# Side-chain replacements in a nanobody against a Flavobacterium DUF4625 protein

The target was a DUF4625 domain-containing protein from Flavobacterium.

Target sequence: MKKIVLFLAVAVFAGCSSSDDAAKVELYLTSDGAQRPFFAETTQDVNADGENAILVYADRTGEQLNFDVVVGATGDNVVEHVEFIPNVSEGTVYQINDVFYSNVSVNSDTRLKGVFSGNLSDGTVEKYIECTFDVKKNASN

Starting nanobody (VHH), numbered sequentially along the chain: EVQLVESGGGLVQAGGSLRLSCVASGITIEDGVLAWYRQPPGNERDWVATIAGDLIMYADSVKGRFTVSRDNAKNTLYLQMNSLEPEDTATYYCWDLADEIWGQGTLVTVSS

Here is the predicted structure of the unmutated complex.
Amino acid sequence: MKKIVLFLAVAVFAGCSSSDDAAKVELYLTSDGAQRPFFAETTQDVNADGENAILVYADRTGEQLNFDVVVGATGDNVVEHVEFIPNVSEGTVYQINDVFYSNVSVNSDTRLKGVFSGNLSDGTVEKYIECTFDVKKNASN
Amino acid sequence: EVQLVESGGGLVQAGGSLRLSCVASGITIEDGVLAWYRQPPGNERDWVATIAGDLIMYADSVKGRFTVSRDNAKNTLYLQMNSLEPEDTATYYCWDLADEIWGQGTLVTVSS
């Protein structure tokens, strides 16, 4: 089964996007030397290893980045299941290869903050990425 | 004030070597994710190498020729560049991922 998460866009009926968080960009991804912002949403659910985790879904036009961190985990190498889709229409997925580092500095009830860097691979091509994130956690679903 | 200052660039003949330094102030680089990038004239910035904890990663184009290291006592990141080629000509920048801080850059010119 593919791990492609359905986008419920949501849509939000919530209408909470009020305004702006325009002053704060919650997630930046750098690949191929180009740093760019992604919109990130979080939910708490069971991850691919059966752990209770904060699942981060980030996107911008035509690109997608997903990863998770076990609830409350902080420190080195606790970012897991990184998937980068640089062209959603084409669908190639880059995942953690053998050299990857992360650090989570905040994992509170309302906030998940950290960085990661490393090589992702589609099985043939490697792509170096860097990410910084400081995202709000959604209320419990 | 957080700063990164690169030095050690210059003109060198193909096949030669240079060592670049990046001195940090206002932050401690010991535990950070620190990287070297380079910008060839007229081109975009390209990733060169990253050191993160005990991990070191290199772009394929420099693997085997360039070595990254840190001197934590001097709060300094190094890039040892050997077997230089004209295609290595660029301004070299150091980068601190967590703080999103670039240095001012140091120019390396490799003549053929």

All structures and changes in binding were computed predictions, and none was checked by experiment.

## Contacts with target E130, Y101 and T132

According to the prediction, W95->F in CDR3 made the binder much worse at holding the target. Binder W95 had formed a hydrogen bond with target E130, whereas the mutant could not be placed reliably on the target. Phenylalanine is aromatic but lacks both the indole NH and the reach of tryptophan, and either loss may have mattered. The starting sequence remained the working design.

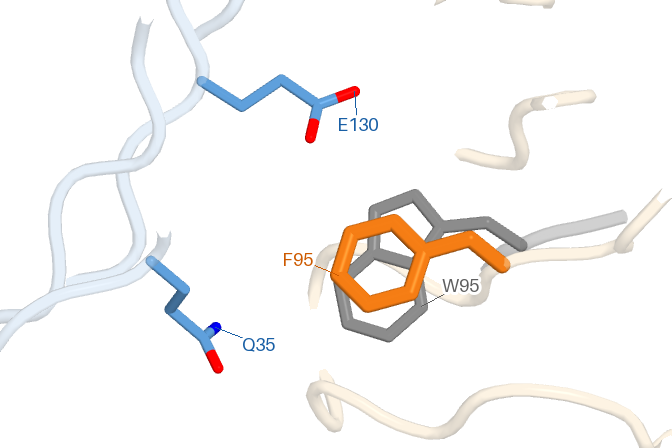
W95->F near target Q35 and E130, with the old side chain in gray, the new one in orange and target residues in blue. Here and below, any dashes link polar atoms that lie close in one sampled model; a bond that most other predictions lack is treated as absent in the text.

When the binder was modified by A52->T in CDR2, its predicted affinity fell sharply. Binder A52 had rested against target Y101, and no dependable complex emerged with threonine. A branched, partly polar side chain may have been too large for a spot that held a single methyl group. Alanine was retained.

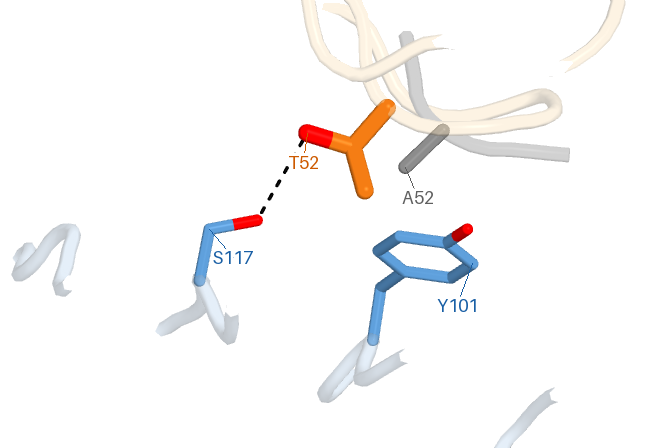
A52->T beside target Y101 and S117.

The computed outcome of V33->T in CDR1 was a large loss of target engagement. Binder V33 had also lain against target Y101, and the mutant's binding mode was uncertain. Threonine has nearly the shape of valine but exchanges a methyl for a hydroxyl, which suggested that this contact depended on a nonpolar surface. Valine stayed.

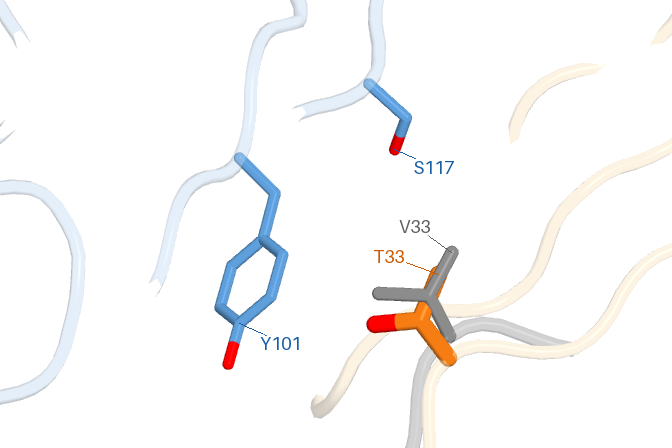
V33->T overlaid on the earlier design's pose, with target Y101 and S117.

In the model, E100->R in CDR3 appeared to compromise binding severely. Binder E100 had both touched and hydrogen-bonded to target T132, while the arginine mutant settled into no clear orientation. The longer side chain or its positive charge may have been poorly tolerated here. The replacement was discarded.

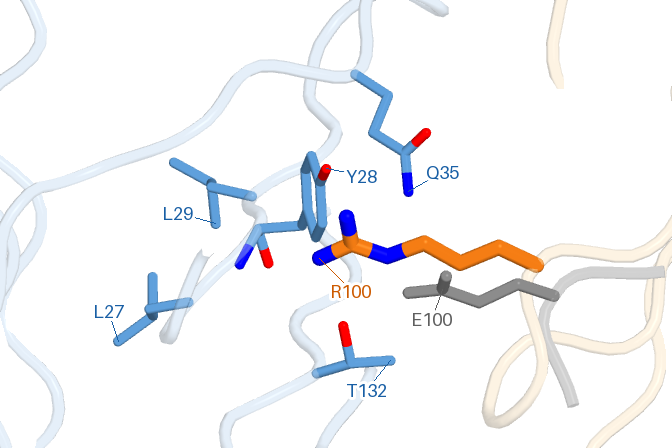
E100->R overlaid on the earlier design's pose, near target Y28, Q35 and T132.

For predicted binding, the combination of A52->G in CDR2 and L97->Q in CDR3 was highly detrimental. Binder A52 had contacted target Y101, and binder L97 had covered target V115, E130 and T132. The mutant gave no reliable complex. Glycine removed a methyl group and glutamine put a polar amide where leucine had been, so either could have weakened the nonpolar packing. Their effects could not be separated, and neither was kept.

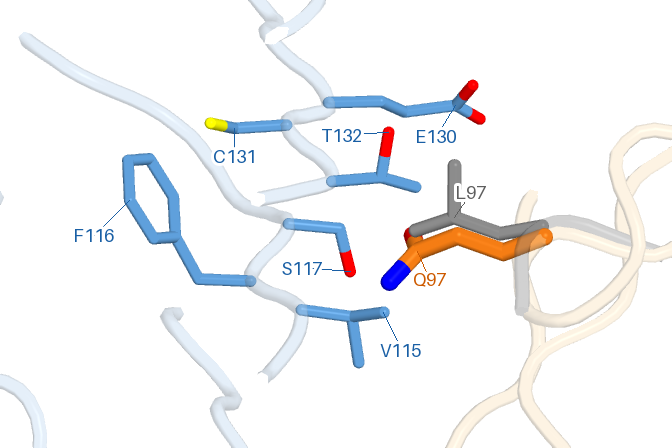
L97->Q overlaid on the earlier design's pose, near target V115, E130 and T132.

## The target D76 and Y101 region

The prediction was that G53->K in CDR2 made the binder better at holding the target. Binder G53 had made no consistent contact, whereas lysine formed a salt bridge with target D76 and lay against target Y101. Lysine probably suited the site because its hydrocarbon stem could cover an aromatic ring while its charged tip reached a carboxylate in a loop. This mutant became the working design.

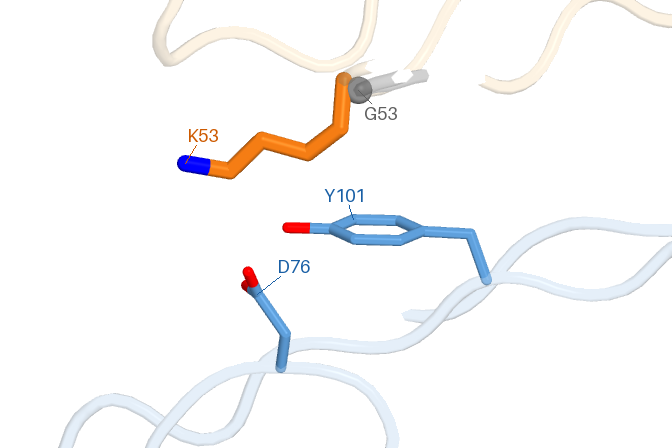
G53->K with target D76 and Y101.

## The strands carrying target V99, V115 and E130

With L97->W in CDR3, the binder's modelled affinity dropped steeply. Binder L97 had fitted against target V115, E130 and T132, but no trustworthy arrangement was found for the tryptophan mutant. A rigid double ring probably needed more room than these strands offered. Leucine was retained.

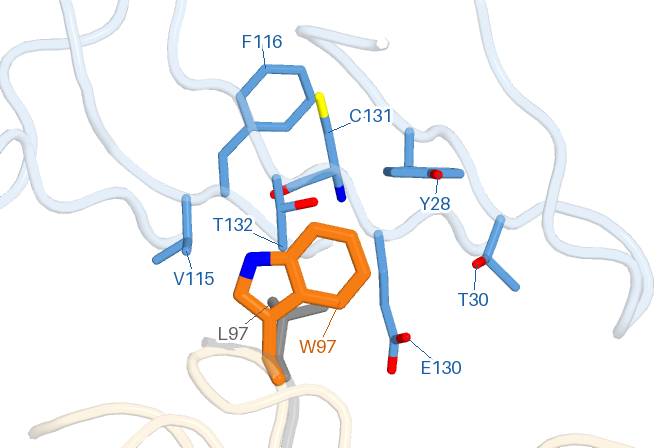
L97->W overlaid on the earlier design's pose, near target V115, E130 and T132.

The predicted result of L55->F in CDR2 was a major loss of engagement. Binder L55 had contacted target V99, F100 and Y101, and the mutant's position on the target was poorly defined. Although this patch was largely hydrophobic, a flat ring may have fitted it less well than a branched aliphatic side chain. The working design was unchanged.

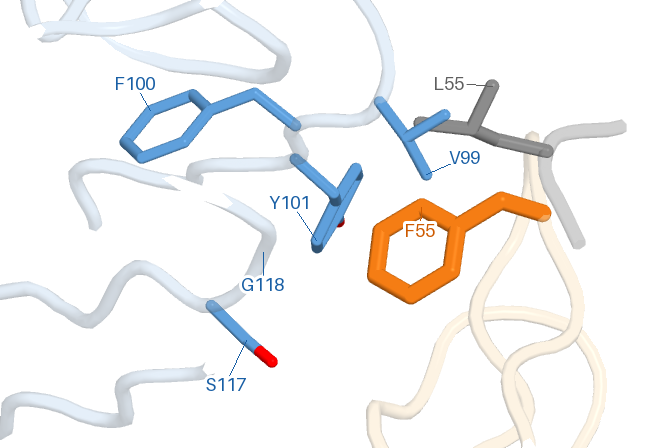
L55->F near target V99, F100 and Y101.

Together, M57->Y in CDR2 and L97->I in CDR3 appeared to compromise binding in the model. Binder Y57 preserved the methionine's contacts with target V99, G118 and Y128 and added a hydrogen bond to the backbone of target Y101. Binder I97 touched only target E130, where leucine had also reached V115 and T132. The extra hydrogen bond thus came with no net gain, although this mutant alone could not show which replacement was responsible. The pair was not carried forward.

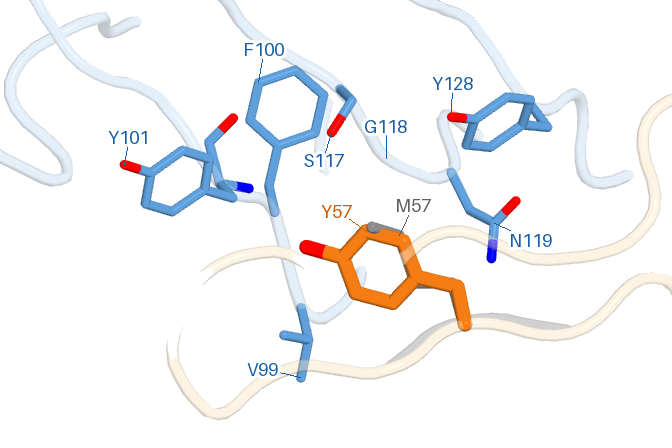
M57->Y near target V99, Y101, G118 and Y128.

As far as predicted binding went, V33->F in CDR1 was strongly detrimental. Binder V33 had touched only target Y101, while phenylalanine also reached target V115, F116 and S117. The longer contact list did not explain the loss. One possibility was that the ring crowded the strand and disturbed the fit nearby. Taken with the threonine mutant, this suggested a position suited to a small nonpolar side chain, and valine stayed.

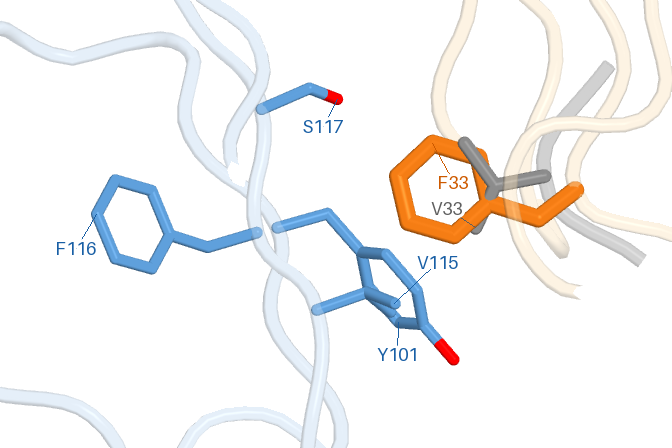
V33->F against target Y101, V115, F116 and S117.

## CDR3 along target E130 and T132

According to the calculation, L97->I alone made the binder better at holding the target. Binder I97 again touched only target E130, giving up the leucine's contacts with V115 and T132, so the contacts did not account for the gain. This mutant became the working design. Because the same replacement had fared worse when paired with M57->Y, the tyrosine was the likely cause of that earlier loss.

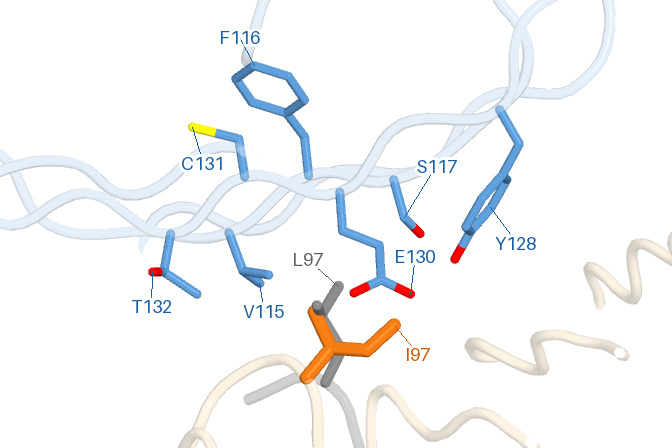
L97->I near target V115, E130 and T132.

After the binder was modified by E100->M in CDR3, its computed affinity rose. Methionine gave up the glutamate's hydrogen bond to target T132 but still lay against that residue, and it also reached target Y28. Binder I97 meanwhile gained a contact with target V115 and a backbone hydrogen bond to T132. A flexible, uncharged side chain probably suited the tyrosine ring better than glutamate or arginine, and may have let CDR3 sit closer to the strand. M100 joined K53 and I97 in the working design.

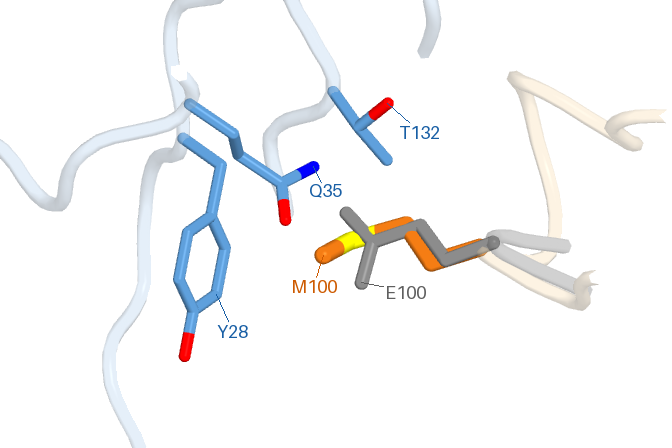
E100->M with target Y28, Q35 and T132.

## The surface around target Y128

The modelled outcome of L55->F, now made in the design carrying I97 and M100, was a loss of engagement. Binder L55 had contacted target V99 and Y101, and phenylalanine added target F100 and S117. However, binder T50 lost its hydrogen bond to target Y128, and binder A52 lost contact with Y101. The ring appeared to gain its own contacts by displacing its CDR2 neighbours. It had now been unfavorable in two backgrounds, and leucine was kept.

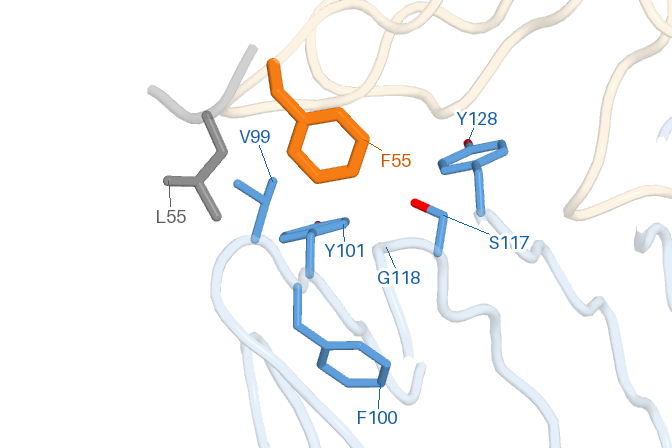
L55->F near target V99, F100, Y101, S117 and Y128.

In the prediction, T50->D in CDR2 appeared to damage binding severely. Binder T50 had both rested on and hydrogen-bonded to target Y128, and the mutant could not be positioned with confidence. Aspartate lacks the methyl and hydroxyl groups of threonine, and its negative charge may have been repelled by nearby target E130. Threonine was retained.

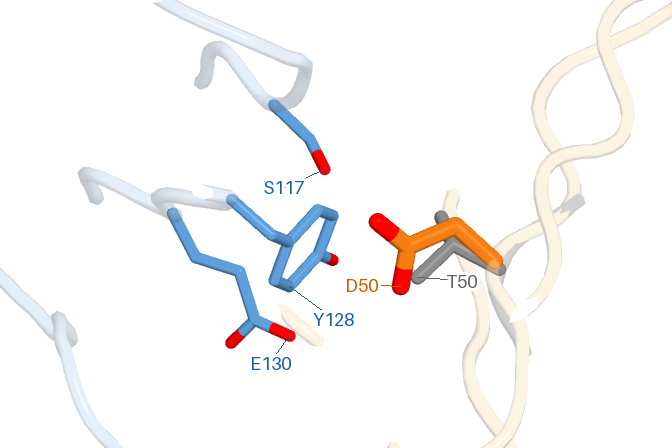
T50->D overlaid on the earlier design's pose, with target S117, Y128 and E130.

For computed binding, A35->L at the end of CDR1 was very detrimental. Binder A35 had only grazed target E130, whereas leucine pressed against target Y128. The new contact did not itself explain the loss, but the added bulk may have intruded on the hydrogen bonds around Y128 and E130. The replacement was dropped.

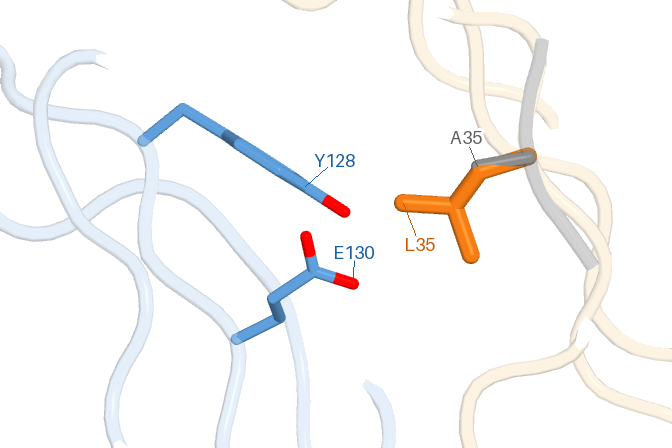
A35->L beside target Y128 and E130.

By the prediction, combining M57->P in CDR2 with I97->L in CDR3 made the binder better at holding the target. Binder P57 kept the methionine's contact with target Y128 but no longer reached V99 or G118. The restored binder L97 kept the isoleucine's contact with target E130 and its backbone hydrogen bond to T132, while losing V115. Framework residue W47 of the binder gained a hydrogen bond to E130. Proline may have stiffened CDR2 or allowed a closer approach than tyrosine or methionine, but neither replacement was tested alone in this background, so the gain belonged to the pair. Both entered the working design.

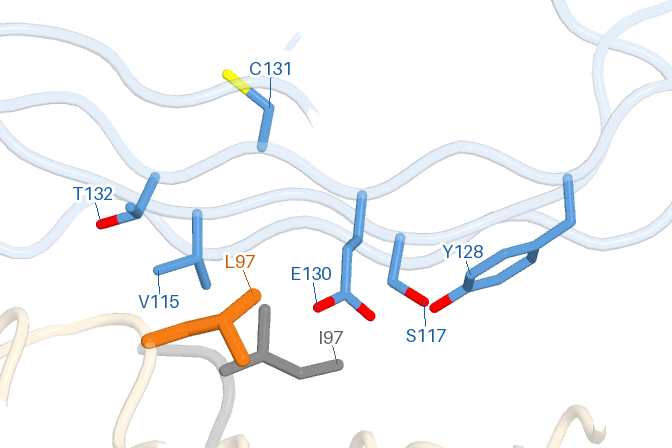
I97->L near target V115, Y128, E130 and T132.

## CDR3 near target K113

With D99->N in CDR3, the binder's predicted affinity held about steady. Binder D99 had made only marginal contact with target K113, as did asparagine. The negative charge therefore seemed to contribute little despite the nearby lysine. Aspartate was retained.

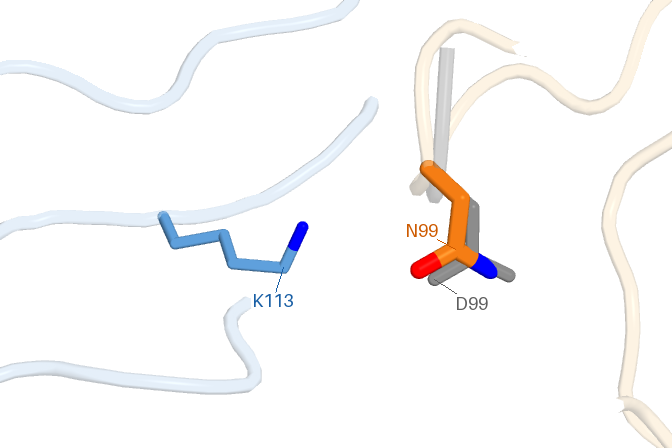
D99->N beside target K113.

## The interface as a whole

The best design carried G53->K, M57->P and E100->M, with leucine restored at position 97. Its predicted binding was far better than that of the starting nanobody, and its interface was modelled with confidence.

Final sequence: EVQLVESGGGLVQAGGSLRLSCVASGITIEDGVLAWYRQPPGNERDWVATIAKDLIPYADSVKGRFTVSRDNAKNTLYLQMNSLEPEDTATYYCWDLADMIWGQGTLVTVSS

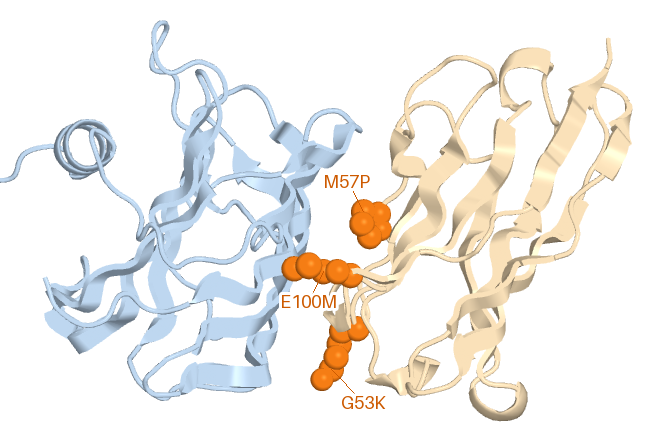
The final complex, with the target in pale blue, the binder in pale orange and side chains that differ from the start as orange spheres.

Around target Y101, the predictions favored compact nonpolar side chains, namely binder V33, A52 and L55, with the leucine also covering target V99 and F100. Lysine at binder position 53 added to this cluster and paired with target D76.

Around target Y128 and E130, they favored neutral hydrogen-bond donors and little added bulk. In the final model, binder T50 bonded to both residues, and binder Y37 and W47 bonded to E130 while also contacting target T30. Binder position 35 did better as alanine than as leucine, and proline at 57, introduced together with L97, rested on Y128.

Along target Y28 and T132, the predictions favored binder W95, which finally lay against target Y28 and Q35, and an uncharged methionine at binder position 100. Position 97 suited leucine or isoleucine, whose backbone could bond to T132.

The replacements to avoid, by these predictions, were larger aromatic rings at binder positions 33, 55 and 97 and probably 57, threonine at 33 or 52, leucine at 35, aspartate at 50, phenylalanine at 95 and arginine at 100. Several mutants made more contacts yet were predicted to bind less well, so this target appeared to reward a close fit more than added bulk.